# Editing a minibinder against a 4Fe-4S Mo/W bis-MGD-type domain-containing protein

An arginine in a target loop offered both a positive charge and a long aliphatic stem for a binder to lean on. The target was a 4Fe-4S Mo/W bis-MGD-type domain-containing protein from Synergistota, possibly just one domain of it.

Target sequence: MIEKEFTCVVCPNGCSIKVGYEEGTPPKLISAEGARCPRGKSWAKQEIENPMRTFSSSVIVSGGDFLEASVRLTKPIPLAKIFEVMAEIKKIRLAAPLAIGDVVLANPAGTETEVIVTRNVPVKRQAL

Starting 78-residue minibinder: GRVDIEKFKSEKVKKKLRELLKSIKDDQRLRIDGFYDKKYEEGMVNLIIAKNGKVKQFTNEGDENPKELDKAIAFVKQ

Here is the predicted structure of the unmutated complex.
């Protein structure tokens, strides 16, 4: 059994939670001491057994006023899937125009999230 | 986007990112983004570099052998 200490981030109390867990794929929570509410225990369980994360990235754009567009996930995904999802994003090449909210990748690595554009990229204009 | 280079754990990755920032020229563009998580202790750095009408992407995973960062530095300097 492995022990860790967390500071809970789900409420202003900032409880110190001492967890015991077993290694595995996934790890299994055995105990959570110091949590003062069910949210702290649930948070610790998820953090140990299936931590969830989100991130922003960018993709190459052709024919636009900008050479790249920022993107983000619409939902957090399992930490264990981050690099897989980033690898799928890295392969994307887009053509302008792009609008904020355009979905450019759905369900990457089976995570049921979406990758959406977070900046407008108009088509590049030539000078008259 | 600015990336706080000091958030990455690996000194090898941070050293290469600092070298890249020093090597980038005024007529080039650099976008850095990435992911770092304390629990994993490893991260991913994604670079998009525009130089001389070319746009290239470099993605470095992990911290033990930053070969993609070396390729990005060479591209900037060539």
């Amino acid at each position: 059994m492995i022990e860790k200490e967390f500071t809970c981030v789900v409420c202003p109390n900032g409880c110190s939670i001492k967890v015991g867990y077993e290694e595995g794929t996934p790890p299994k929570l055995i105990s959570a001491e110091g949590a003062r509410c069910p949210r702290g225990k649930s948070w610790a369980k998820q953090e140990i057994e299936n931590p969830m994360r989100t991130f922003s990235s960018s993709v190459i754009v052709s024919g636009g006023d900008f050479l790249e567009a920022s993107v983000r996930l619409t939902k957090p995904i399992p930490l264990a899937k981050i690099f897989e999802v980033m690898a799928e994003i890295k392969k994307i090449r887009l053509a302008a125009p792009l609008a904020i909210g355009d979905v450019v990748l759905a369900n990457p690595a089976g995570t049921e999230t979406e990758v959406i554009v977070t900046r407008n990229v108009p088509v590049k204009r030539q000078a008259l | 986007g600015r990336v706080d280079i000091e958030k990455f754990k690996s000194e090898k990755v941070k050293k290469k990112l600092r070298e890249l920032l020093k090597s980038i020229k005024d007529d080039q563009r650099l976008r850095i983004d990435g992911f770092y998580d304390k629990k994993y202790e490893e991260g991913m750095v994604n670079l998009i570099i525009a130089k001389n009408g070319k746009v290239k992407q470099f993605t470095n995973e992990g911290d033990e052998n930053p070969k993609e960062l070396d390729k990005a530095i060479a591209f900037v300097k060539q």

All structures here were computer models, and every effect on binding was predicted from them, not measured.

At the start, the binder's first strand met target Arg53, Ser57, Ser58 and Glu68, while its Phe35 and Met44 covered helical residues Leu79, Ile82, Phe83 and Met86. Each round edited, and was compared with, the template, meaning the best design up to then.

## Round 1: K56G

K56G ranked worse. Binder Lys56, in the third strand, had only grazed target Ile60, yet the variant could not be docked reliably. Glycine is a poor strand former, so the cost may have been structural.

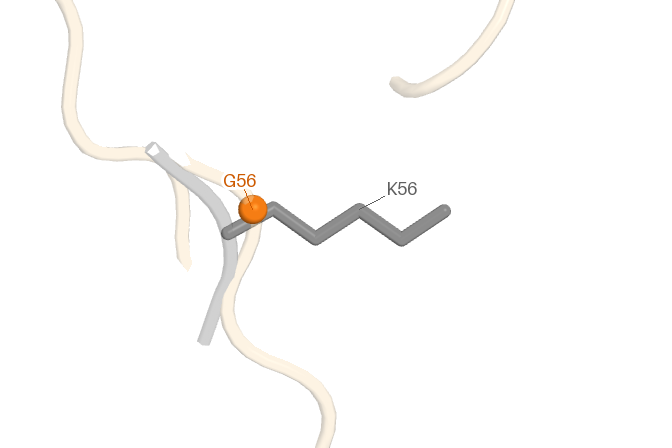
K56G, with no target residue near enough to draw; close-ups show old side chains in gray, new ones in orange and target residues in blue. In every panel, a dashed line is a polar contact in that particular model; the text counts only contacts that most of the models share.

## Round 2: R31T and K39Y

R31T with K39Y ranked better and became the template. In the first strand, Thr31 still touched target Glu68 but gave up the arginine's salt bridge. In the binder loop, Lys39 had hydrogen-bonded to the backbone of target Glu47, whereas Tyr39 lay against Phe6 and bonded to the backbone of Thr7. Aromatic contact plausibly helped, though neither edit was tested alone.

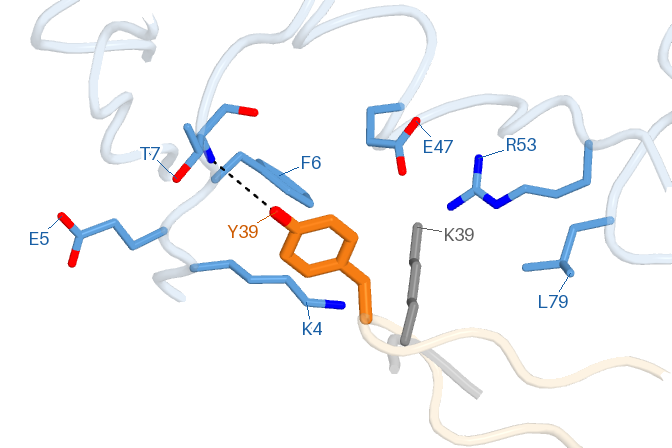
K39Y near target Phe6, Thr7 and Glu47.

## Round 3: R29E

R29E left the ranking about level and was not kept. Binder Arg29, in the first strand, had no consistent partner, and glutamate merely brushed target Leu67. Binder Tyr40 gained a hydrogen bond to the Leu79 backbone, without evident benefit.

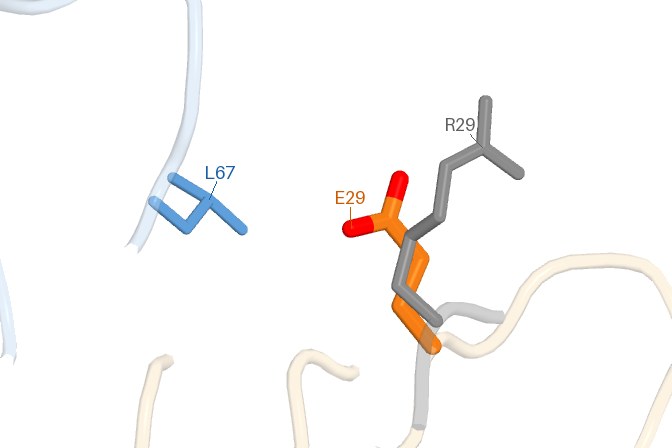
R29E beside target Leu67.

## Round 4: D37S

D37S ranked far worse. Binder Asp37, in the first strand, had formed a salt bridge with target Arg53 and touched Leu79. Serine is shorter and uncharged, and the variant had no trustworthy binding mode, suggesting that the charge pair anchored the binder.

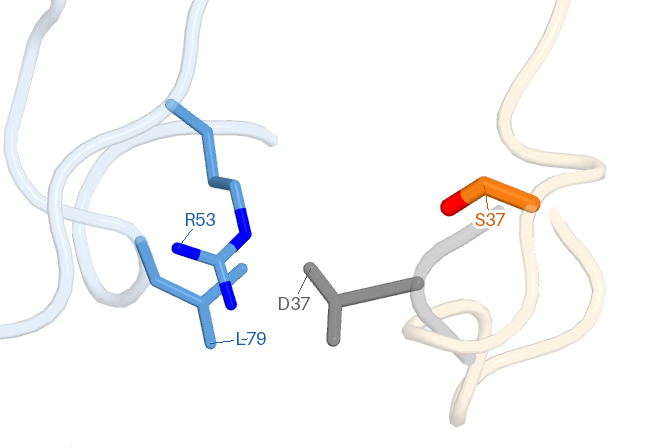
D37S laid onto the earlier pose, with target Arg53 and Leu79.

## Round 5: D33Q and M44I

Together, D33Q and M44I ranked far worse. Binder Asp33, in the first strand, had hydrogen-bonded to target Ser57 and Ser58 and paired with Lys90. Met44, in the second, had rested on Phe83 and Met86. No dependable complex emerged, and either the lost carboxylate or the stiffer, branched isoleucine could have been responsible.

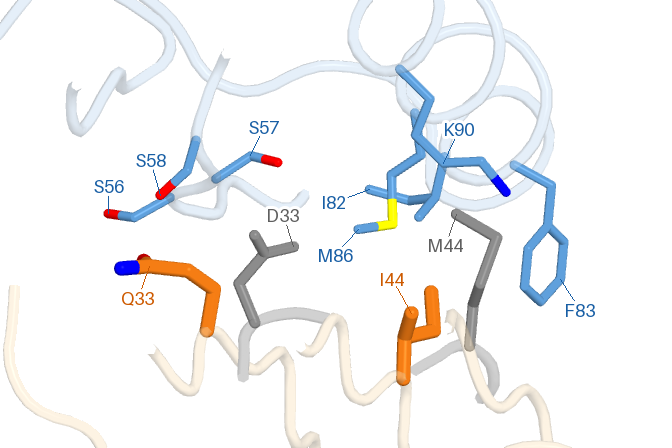
D33Q and M44I among target Ser57, Ser58, Phe83, Met86 and Lys90.

## Round 6: E42Y and Q57Y

The pair E42Y and Q57Y ranked worse. Binder position 42, in the second strand, only skimmed target Phe83 either way. In the third strand, Tyr57 traded glutamine's hydrogen bond to the Lys90 backbone for one to the Ser58 backbone and added contact with Ile60. Binder Asp33 lost its bond to target Ser57, so the ring may have disturbed that polar cluster.

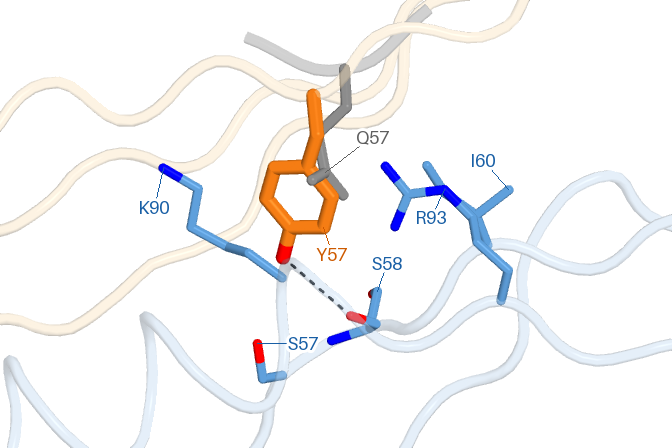
Q57Y with target Ser57, Ser58, Ile60 and Lys90.

## Round 7: V3F and G34A

V3F plus G34A ranked better, and both were carried forward. Neither binder Phe3, in a loop, nor Ala34, in the first strand, had a steady target partner. Elsewhere, binder Tyr39 shifted from target Phe6 to Leu79, Tyr40 bonded to the Leu79 backbone, and Thr31 eased off Glu68. These contacts did not clearly explain the gain; a firmer binder fold was one possibility.

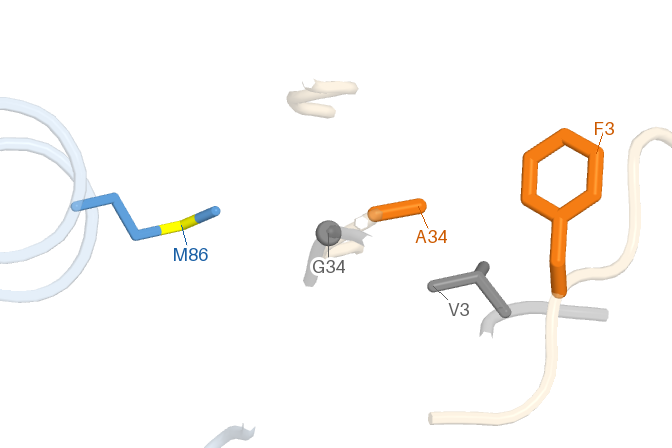
G34A and V3F, with target Met86.

## Round 8: T31R and Y39K

Undoing round 2 with T31R and Y39K ranked worse. Binder Arg31 regained its salt bridge with target Glu68 and bonded to Ser58, but sat near the like-charged Arg119. Lys39 bonded to the Glu47 and Ile48 backbones and touched Pro51 and Leu79, while binder Tyr40 left Phe83. Repulsion or the missing ring may have outweighed the added polar bonds.

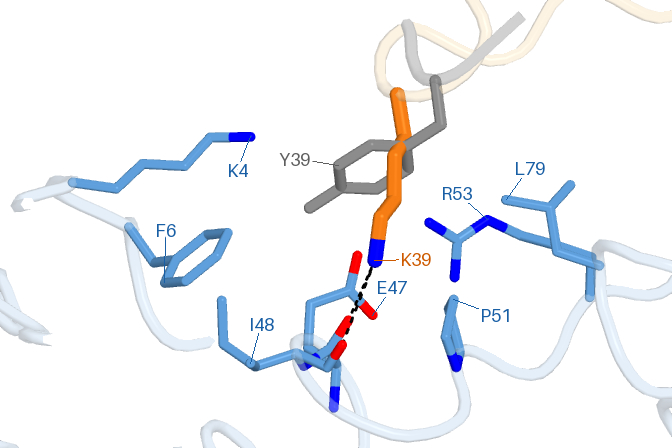
Y39K near target Glu47, Ile48, Pro51 and Leu79.

## Round 9: D33T and F35W

D33T with F35W ranked about the same, so the template stood. Binder Thr33 touched target Ser57 but lost the aspartate's hydrogen bonds to Ser58. Trp35, in the same strand, kept Leu79 and Ile82 and exchanged Arg53 and Met86 for Phe55. Either both edits were tolerated or one offset the other.

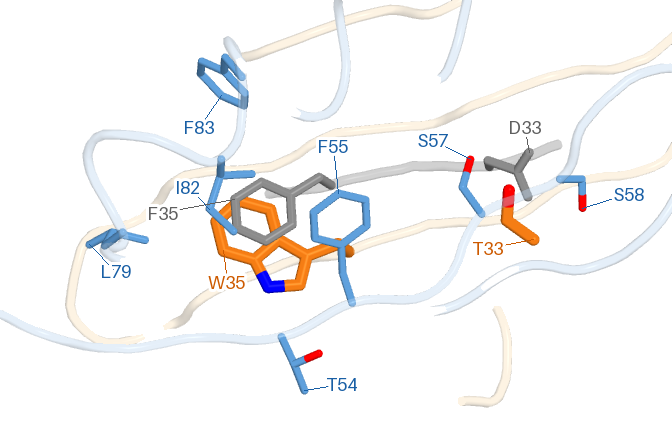
F35W and D33T with target Phe55, Ser57, Ser58, Leu79 and Ile82.

## Round 10: F35L

F35L ranked far worse. Binder Phe35 had spanned target Arg53, Leu79, Ile82 and Met86, and with leucine the placement became uncertain. Since tryptophan had been accommodated, this patch seemed to need a broad aromatic face that leucine could not supply.

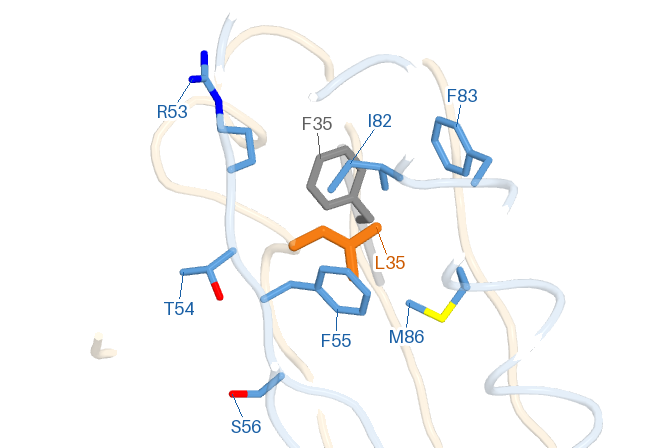
F35L amid target Arg53, Phe55, Ile82 and Met86.

## Round 11: E42Q

E42Q made no real difference to the ranking and was dropped. Binder Gln42 lay against target Leu79 and Phe83, where glutamate had hardly reached the latter. However, binder Tyr39 lost Leu79 and Tyr40 lost Phe83 as both found other partners, so the changes may have cancelled.

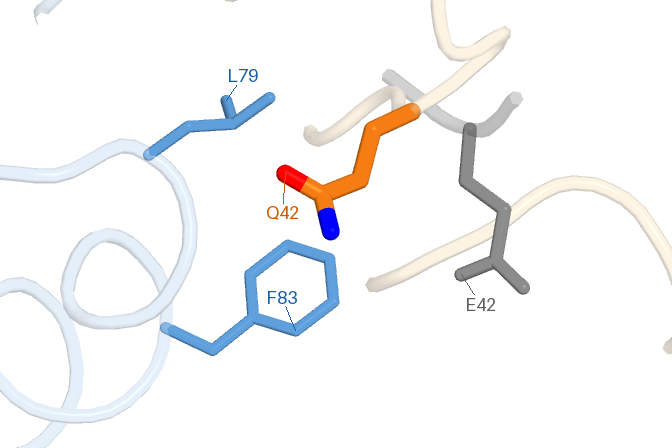
E42Q by target Leu79 and Phe83, with the old binder laid onto the new pose.

## Round 12: N46I and I48A

Combining N46I and I48A ranked far worse, with no convincing docked arrangement. In the binder's second strand, Asn46 had been at the fringe of target Lys90, and Ile48 had covered Ser58 and Ile60. Alanine probably left a gap there, but the loss of the polar asparagine could also have mattered.

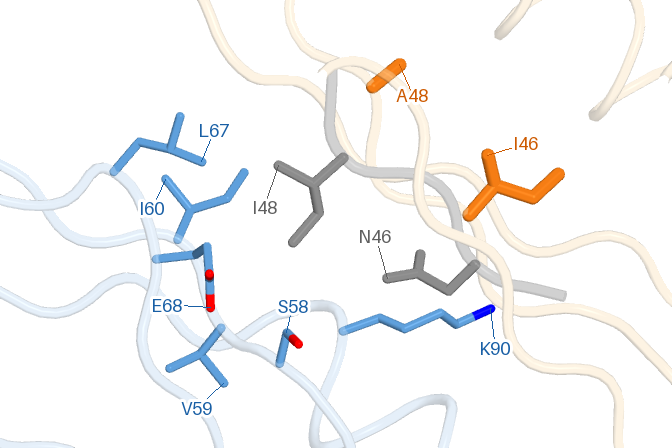
I48A and N46I laid onto the earlier pose, with target Ser58, Ile60 and Lys90.

## Round 13: T31I and E61N

T31I and E61N together ranked far worse. Binder Ile31 made fuller contact than threonine had, reaching target Leu67 and Glu68. In the third strand, Asn61 lost the glutamate's salt bridge to Lys90 and found no replacement. That loss was a likely cause, although a greasy side chain beside Glu68 may also have cost something.

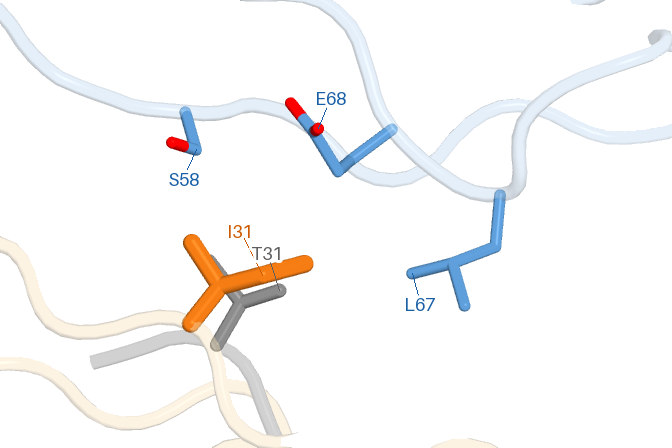
T31I with target Ser58, Leu67 and Glu68.

## Round 14: D33Q

On its own, D33Q ranked far worse. Binder Gln33 kept a hydrogen bond to target Ser58 but lost the one to its backbone. Binder Glu61 also lost its salt bridge to Lys90, which bonded to binder Thr59 instead. Neutral threonine had been tolerated alongside F35W, so glutamine's length seemed a likelier problem than charge alone. This edit might have been enough to account for round 5.

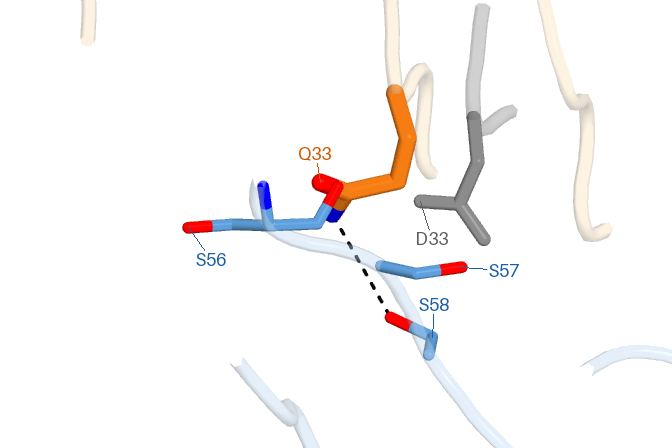
D33Q facing target Ser56, Ser57 and Ser58.

## Round 15: E42I

E42I ranked better and gave a new template. Binder Ile42 settled against target Leu79 and Phe83, while Tyr39 returned to Phe6 and Tyr40 gained Pro51, though a few contacts with Leu79 and Met86 lapsed. Glutamine had reached the same two residues without benefit, and tyrosine had only skimmed Phe83, so a compact nonpolar side chain apparently suited this spot.

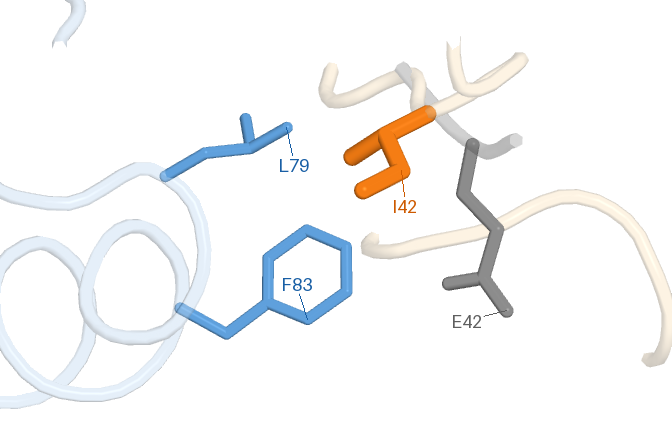
E42I by target Leu79 and Phe83, with the old binder laid onto the new pose.

## Round 16: R29E and K54E

R29E with K54E ranked far worse and could not be placed with confidence. Neither binder Arg29 nor Lys54, in the third strand, had held a target contact, so lost contacts offered no explanation. R29E had been neutral on an earlier template, which cast suspicion on K54E or the double charge reversal.

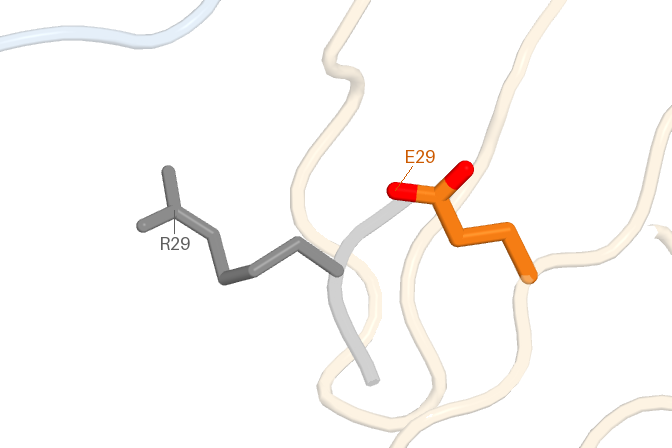
R29E laid onto the earlier pose, with no target residue near enough to draw.

## Round 17: G43S and K67D

The variant with G43S and K67D ranked worse. Binder position 43, in the second strand, grazed target Phe83 before and after, and position 67, in the second helix, stayed off the interface. Binder Asp33 and Gln57 gained contacts, but Phe35 and Met44 both lost target Phe55, and Met44 lost Ile82, suggesting a loosened hydrophobic patch.

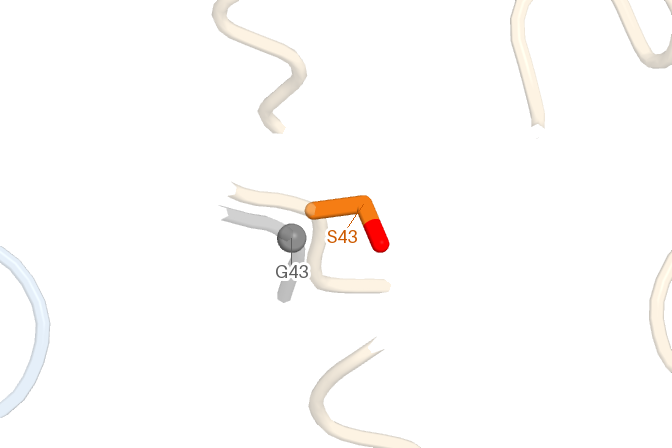
G43S, with no target residue near enough to draw.

## Round 18: R2P and G43S

R2P with G43S also ranked worse. Binder position 2, in a loop, had no steady target contact with either residue, and the same contacts shifted as in round 17. That implicated the shared Ser43, perhaps through nudging neighbouring Met44, although it was never tested alone.

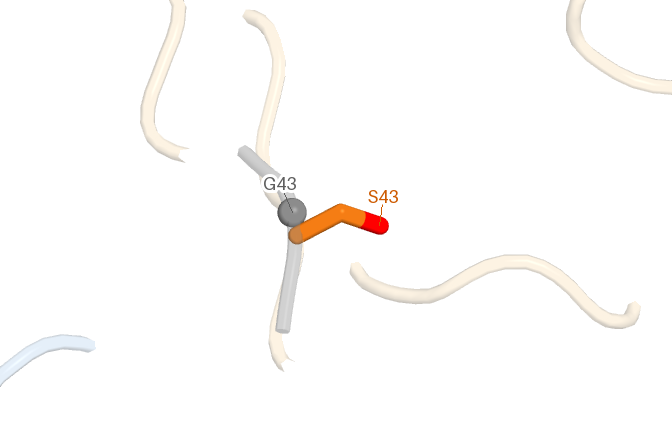
G43S in this variant, again with no target residue in drawing range.

## What the target wants from a binder

The best design came from round 15 and carried V3F, R31T, G34A, K39Y and E42I. It ranked far better than the start, with a confidently predicted interface.

Final sequence: GRFDIEKFKSEKVKKKLRELLKSIKDDQRLTIDAFYDKYYEIGMVNLIIAKNGKVKQFTNEGDENPKELDKAIAFVKQ

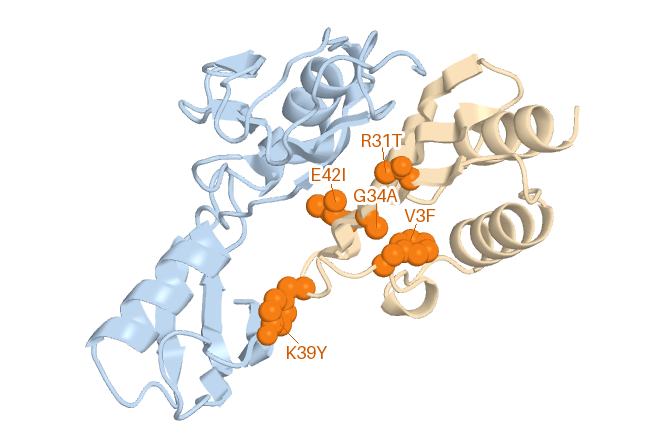
The final complex, with the target in pale blue, the binder in pale orange and side chains changed from the start as orange spheres.

The predictions favored nonpolar cover for target Phe55, Leu79, Ile82, Phe83 and Met86, supplied by an aromatic ring at binder position 35, isoleucine at 42 and Met44. They also favored aspartate at 37 against target Arg53, and a short polar residue at 33 against Ser57 and Ser58. On evidence from paired edits only, they supported Thr31 with Tyr39, Phe3 with Ala34, Ile48 over target Ile60, and Glu61 opposite Lys90.

The predictions argued against leucine at binder position 35, serine at 37, glutamine at 33 and glycine at 56, and less directly against serine at 43 and glutamate at 54. Extra contacts did not reliably improve the ranking when they came at the expense of existing ones.